The target is the double-stranded RNA-binding (DRBM) domain of ribonuclease 3 from Bifidobacterium longum: LDWKTSLTVKAHGLGKEEPVYHMEVSGPEYAQIFTARVSLGENGDIIGIGKGSSKRKAQLAAAEAGWKSLDS

The starting binder is an antibody Fv: VH: QVQLQQWGAGLLKPSETLSLTCAVYGGSVNDYSWSWIRQPPGKGLEWIGEIFESGSANYNPSLKSRVTISVDTSKNQFSLKLSSVTAADTAVYYCARGVMSALLDGFDNWGQGTLVTVSS VL: DVVMTQSPLSLPVTPGEPASISCRSSQSLVDDNGNNVLDWYLQKPGQSPQLLIYLASNRFSGVPDRFSGSGSGTDFTLKISRVEAEDVGVYYCMQMLESLATFGQGTKVEIK

Residues are numbered sequentially along each chain. Antibody residues are labelled heavy or light, and all others belong to the target. Every structure and binding outcome here comes from computation, not measurement.

The site spans helices, strands and loops. On the helices, target K55 and R56 form salt bridges with heavy E50 and heavy D105, respectively. Heavy CDR-H2 lies along the target strand from H22 to V25, while light CDR-L1 reaches D2 and L60. Each mutant is compared with its parent, the best design up to that point.

The first mutation is heavy A57L, at a CDR-H2 alanine that only grazes target V25. The mutant is predicted to bind much worse. Leucine makes just marginal contact with V25 and Q32, while contacts shift elsewhere: light D31 gains a salt bridge to R56, but light D32 loses one to K57 and heavy M100 leaves R56. The added bulk may disturb how the antibody sits.

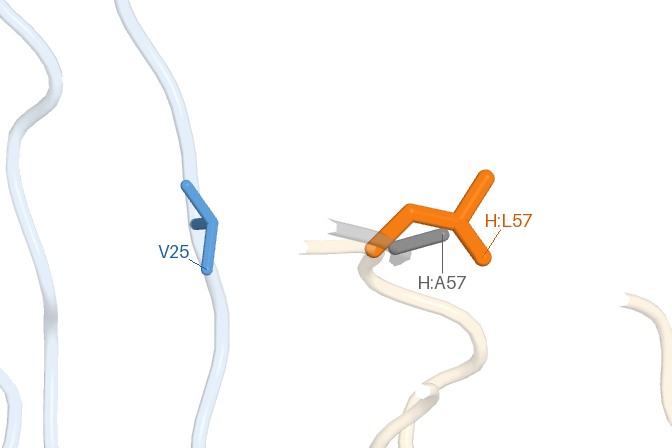
Heavy A57L beside target V25, with the old side chain in gray, the new one in orange and the target in blue. Here and below, any dashes link polar atoms that lie close in one sampled model; some don't hold up in repeat predictions, and the text doesn't count them.

Next, heavy F52S is paired with heavy D105N. The phenylalanine rests against target M23, V25, F34 and K55, and the aspartate pairs with R56. The predicted effect is strongly negative, and no reliable binding pose emerges. Removing both an aromatic surface and a charge probably costs too much, though their shares cannot be separated.

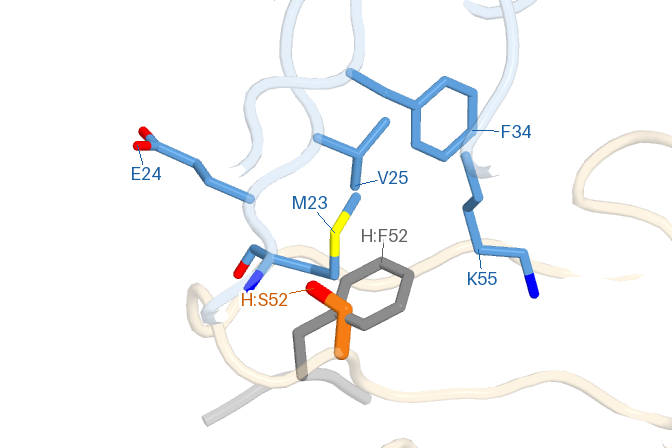
Heavy F52S, laid onto the parent's pose, with target M23, E24, V25, F34 and K55.

Heavy A102Y enlarges a CDR-H3 alanine that sits against target K4. This is computed to be unfavorable. The tyrosine contacts T8 instead, suggesting that the ring does not fit where the methyl group did. A new salt bridge from light D31 to R56 does not make up the difference.

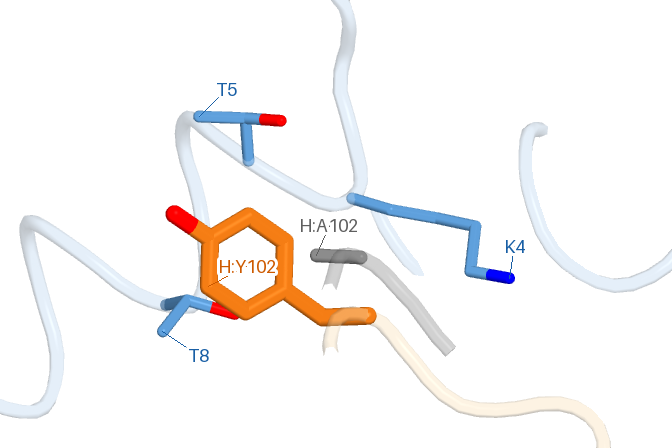
Heavy A102Y with target K4, T5 and T8.

Heavy N30Q lengthens a CDR-H1 amide that brushes target H22 and E42. The predicted effect is neutral, and the parent is kept. Glutamine finds no stable partner, and heavy S28 loses its hydrogen bond to E42, so these contacts at the rim seem to matter little.

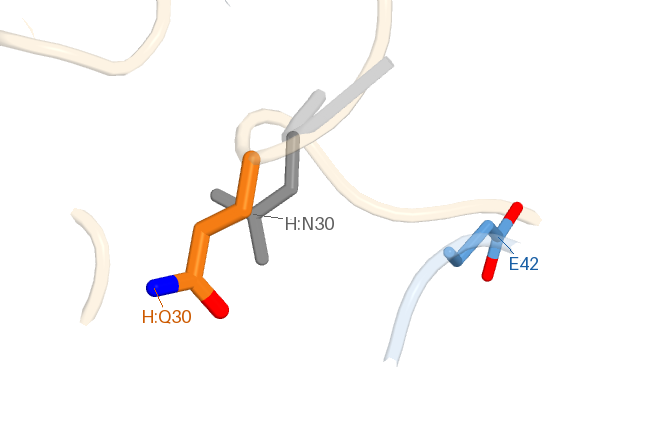
Heavy N30Q near target E42.

Heavy S33F and heavy S101T come together. The first serine has no steady contact with the target, and the second only skims K4. This mutant is predicted to bind better and becomes the parent. The phenylalanine packs against K55, whose long hydrocarbon stem suits a ring, while the threonine still just skims K4. The new packing is the likelier explanation, but this pair alone cannot establish that.

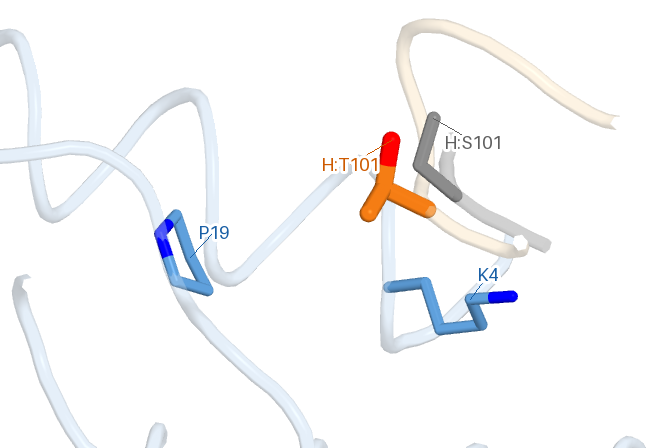
Heavy S101T with target K4 and P19.

Heavy M100L alters a CDR-H3 methionine that lies across target K55, R56 and Q59 and hydrogen-bonds through its backbone to K4 and Q59. The mutation is predicted to be damaging. Leucine keeps the packing partners and the Q59 bond, but the K4 bond disappears, as does one from the backbone of light M96 to R56. A branched side chain may fit here less easily than a flexible, unbranched one.

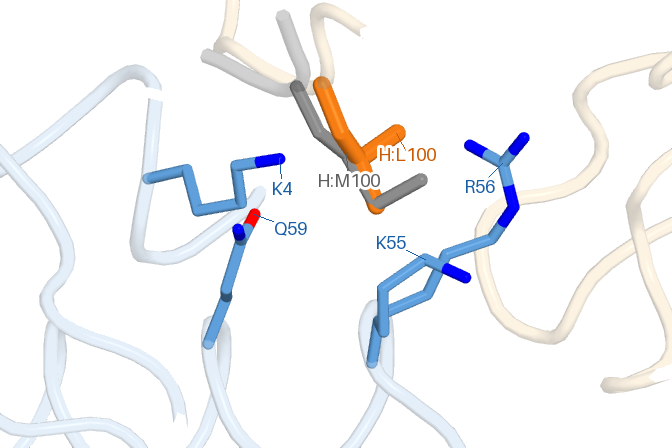
Heavy M100L among target K4, K55, R56 and Q59.

Light N33S shortens a CDR-L1 asparagine that hydrogen-bonds to target D2 and touches both D2 and L60. The predicted effect is positive, so the mutation is carried forward. Serine keeps the bond and packing with D2 and gives up L60. A smaller polar group may be easier to accommodate, although no added contact explains the gain.

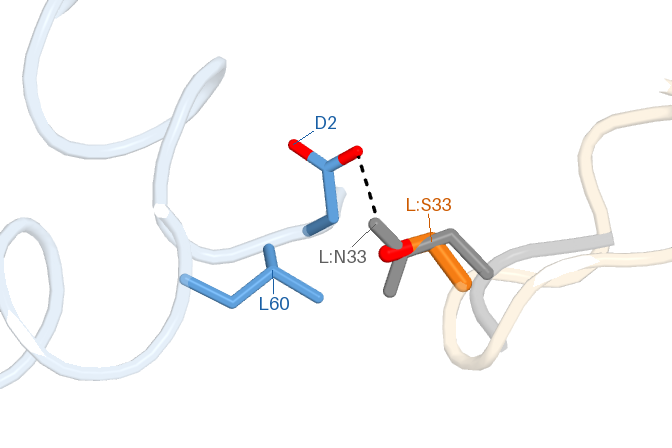
Light N33S with target D2 and L60.

The next mutant combines heavy F52L, heavy E53G and light N35G. The phenylalanine covers target M23, E24, V25, F34 and K55, the glutamate hydrogen-bonds to H22, and the asparagine grazes D2. It is predicted to bind far worse and cannot be placed on the target with confidence. Trimming neighboring CDR-H2 side chains plausibly weakens the hold on the strand, and the glycines may also loosen their loops.

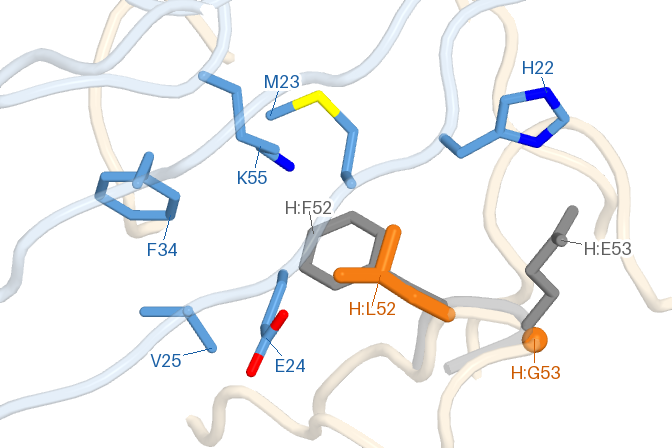
Heavy F52L and heavy E53G with target H22, M23, E24, V25, F34 and K55.

Heavy E53D, heavy G98L and light L97Y follow. The glutamate touches and hydrogen-bonds to target H22, the glycine has no lasting contact, and the leucine brushes target S54 and R56. The combination is computed to be favorable, and all three mutations enter the parent. Aspartate holds H22 and adds a hydrogen bond to the backbone of M23. Heavy L98 packs against K55, while heavy F33 switches from K55 to M23, and light Y97 scarcely reaches target S54.

Elsewhere, light D31 pairs with R56 and light N35 bonds to D2, while heavy M100 loses its bond to K4 and light D32 its salt bridge to K57. A closer fit to the strand and fuller packing around K55 may both contribute, but no mutation is tested alone.

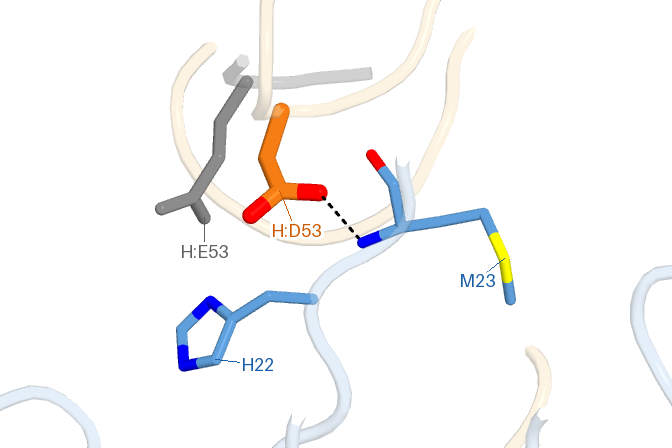
Heavy E53D with target H22 and M23.

Heavy D53N and light D31F each replace an aspartate, one bonded to target H22 and the M23 backbone, the other paired with R56. Together they are predicted to be severely damaging. Asparagine retains only the backbone bond, and phenylalanine trades the salt bridge for contact with K57 and L60. Heavy L98 also leaves K55, and light S99 loses its bond to Q32. Hydrophobic contact nearby appears to be a poor substitute for the lost polar pairings.

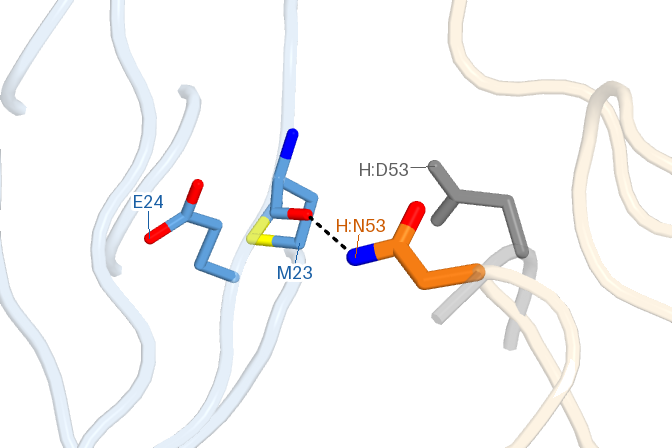
Heavy D53N with target M23 and E24, the parent laid onto the mutant's pose.

Heavy M100Q replaces the methionine spanning target K55, R56 and Q59 with a polar side chain of similar length. It is predicted to be tolerated, with no real gain, so methionine stays. Glutamine packs against K55 and hydrogen-bonds to Q59, and light M96 contacts K55 as heavy L98 lets go. Set beside the leucine mutant, this suggests that reach and flexibility matter more here than hydrophobicity.

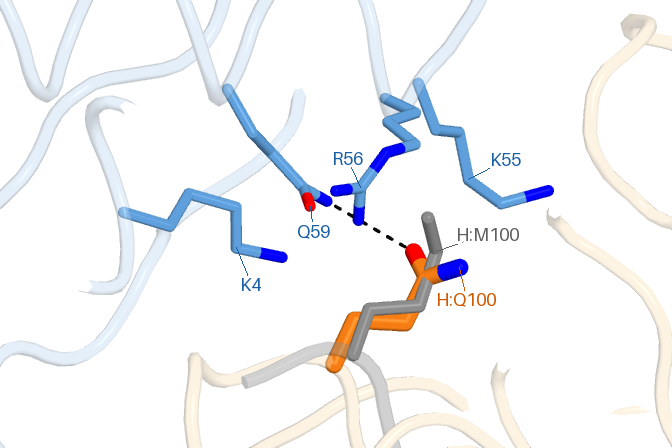
Heavy M100Q among target K4, K55, R56 and Q59.

Heavy F33H, heavy S54F and light S99Q are made together. In the parent, heavy F33 touches target M23, heavy S54 bonds to the M23 backbone and touches E24, and light S99 bonds to Q32 and touches F34. The predicted effect is sharply negative. Histidine keeps M23 and gains a bond to the Y21 backbone, but both serines' hydrogen bonds vanish: heavy F54 leans on H22, and light Q99 retains only F34. Those small hydroxyl groups may be hard to replace with larger side chains.

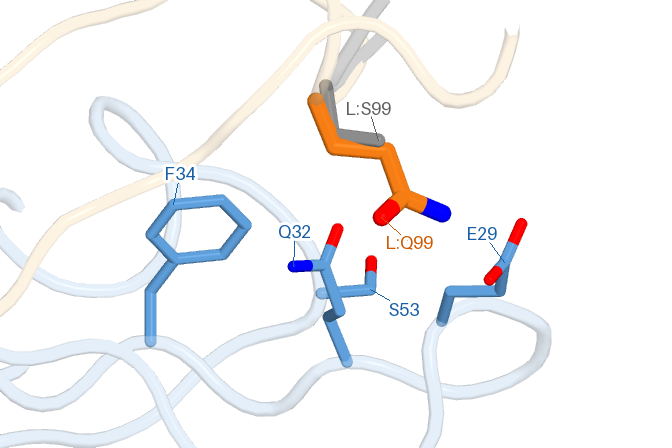
Light S99Q with target E29, Q32, F34 and S53.

Another mutant carries heavy D31R, heavy S56N and light V37W. The aspartate sits close to the like-charged target E42, the serine bonds to the V25 backbone, and the valine rests on R56. The result is computed to be highly unfavorable. Locally, each change looks attractive: arginine forms a salt bridge with E42, asparagine keeps the backbone bond and packs against E24 and V25, and tryptophan reaches D2, R56 and L60. However, heavy D53 loses its bond to H22, and heavy S54 loses M23 and E24. The larger residues may gain their contacts by pulling CDR-H2 out of alignment.

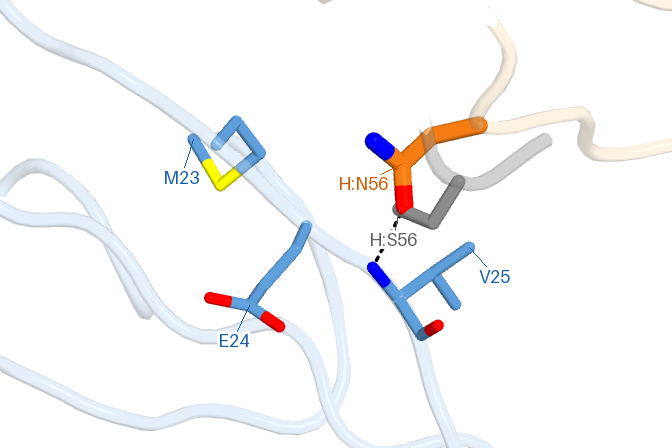
Heavy S56N beside target M23, E24 and V25.

Heavy D31N, heavy E50W and heavy A102N change, respectively, the aspartate near target E42, the glutamate paired with K55 and the alanine against K4. This mutant is predicted to bind much worse, and in a different pose. Heavy N31 grazes E24, heavy W50 meets V25, and heavy N102 bonds to the backbone of P19 and Y21. Swapping the charged partner of K55 for a bulky ring is a plausible cause, though the other mutations may contribute.

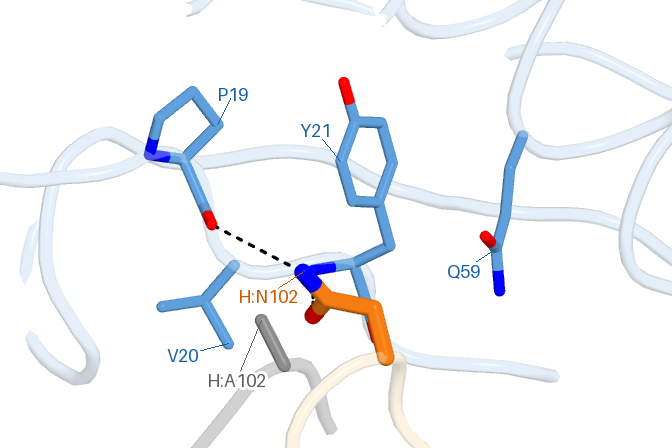
Heavy A102N with target P19, V20, Y21 and Q59, the parent laid onto the mutant's pose.

Next come heavy F52W, heavy D53S and heavy T101V. The phenylalanine spans target M23 to V25, F34 and K55, the aspartate bonds to H22 and M23, and the threonine skims K4. The set is predicted to be very damaging. Tryptophan keeps most of the ring's partners and valine still skims K4, but serine makes no stable contact. Heavy S54 also parts from E24, and heavy L98 from K55. Losing the aspartate's bonds probably matters, perhaps compounded by crowding from the larger ring.

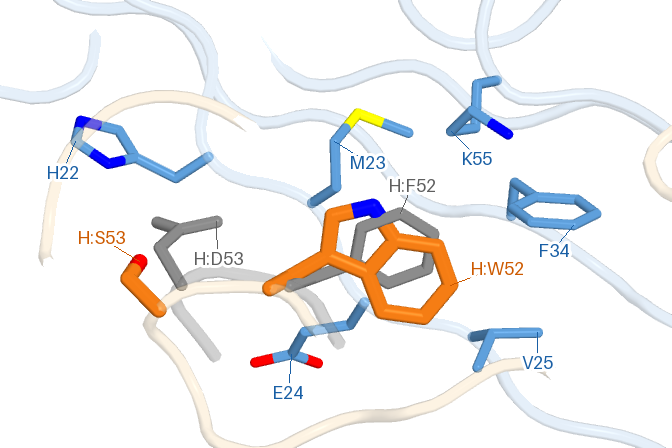
Heavy F52W and heavy D53S with target H22, M23, E24, V25, F34 and K55.

Heavy D31R is now paired with heavy F33N, replacing the aspartate beside target E42 and the ring against M23. The predicted effect is negative. Arginine touches V20 and E42 without forming a salt bridge, asparagine hardly reaches M23 or K55, and heavy M100 loses its backbone bond to Q59. Any relief of charge repulsion seems to be outweighed by the lost packing.

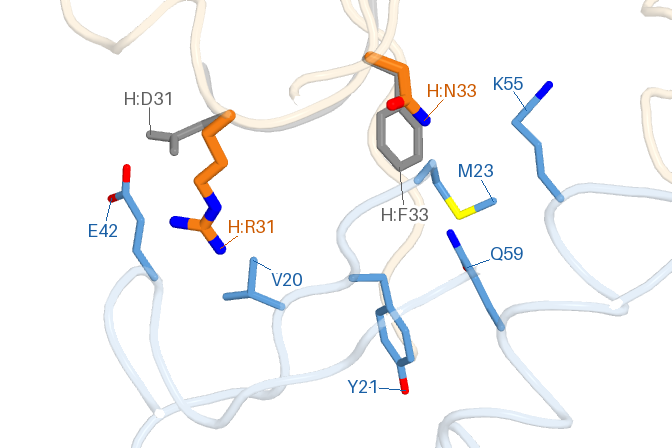
Heavy D31R and heavy F33N with target V20, Y21, M23, E42, K55 and Q59.

Heavy F33S, on its own, returns the ring that touches target M23 to the original serine. The mutant is predicted to bind worse. Serine has no steady partner, heavy L98 loses K55, and heavy M100 again loses its bond to Q59. This isolates a predicted benefit of phenylalanine in this parent, probably from both touching the target and supporting CDR-H3.

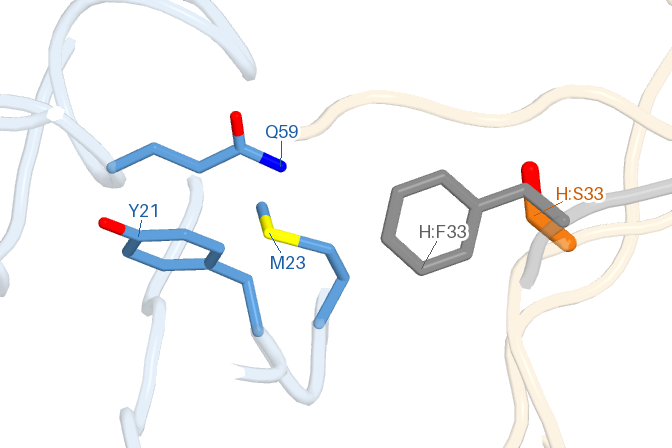
Heavy F33S with target Y21, M23 and Q59.

The best design carries heavy S33F, heavy E53D, heavy G98L, heavy S101T, light N33S and light L97Y. Its interface is modelled with confidence, and it is predicted to bind far better than the starting antibody.

Its sequence is: VH: QVQLQQWGAGLLKPSETLSLTCAVYGGSVNDYFWSWIRQPPGKGLEWIGEIFDSGSANYNPSLKSRVTISVDTSKNQFSLKLSSVTAADTAVYYCARLVMTALLDGFDNWGQGTLVTVSS VL: DVVMTQSPLSLPVTPGEPASISCRSSQSLVDDSGNNVLDWYLQKPGQSPQLLIYLASNRFSGVPDRFSGSGSGTDFTLKISRVEAEDVGVYYCMQMYESLATFGQGTKVEIK

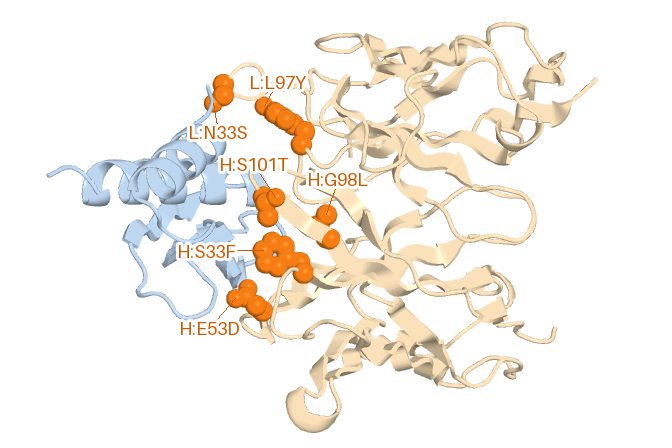
The final complex, with the target in pale blue, the antibody in pale orange and the side chains changed from the start as orange spheres.

The predictions favor a binder that holds the target's H22 to V25 strand while surrounding K55 and R56. Along the strand, they favor phenylalanines at heavy 33 and heavy 52, aspartate at heavy 53, and small hydrogen-bonding residues at heavy 54 and heavy 56. Around the basic pair, they favor acids at heavy 50, heavy 105 and light 31, with leucine packing from heavy 98 and a long, unbranched methionine or glutamine at heavy 100. Small side chains suit the edges: alanine at heavy 57 and heavy 102, and serine at light 33 and light 99. Many of these preferences come from combined mutations, so they are less certain than those tested singly.

The changes to avoid, on these predictions, are removing the acidic partners of K55 and R56, stripping away the aromatic packing, and adding bulk that wins new contacts at the expense of the hydrogen bonds along the strand.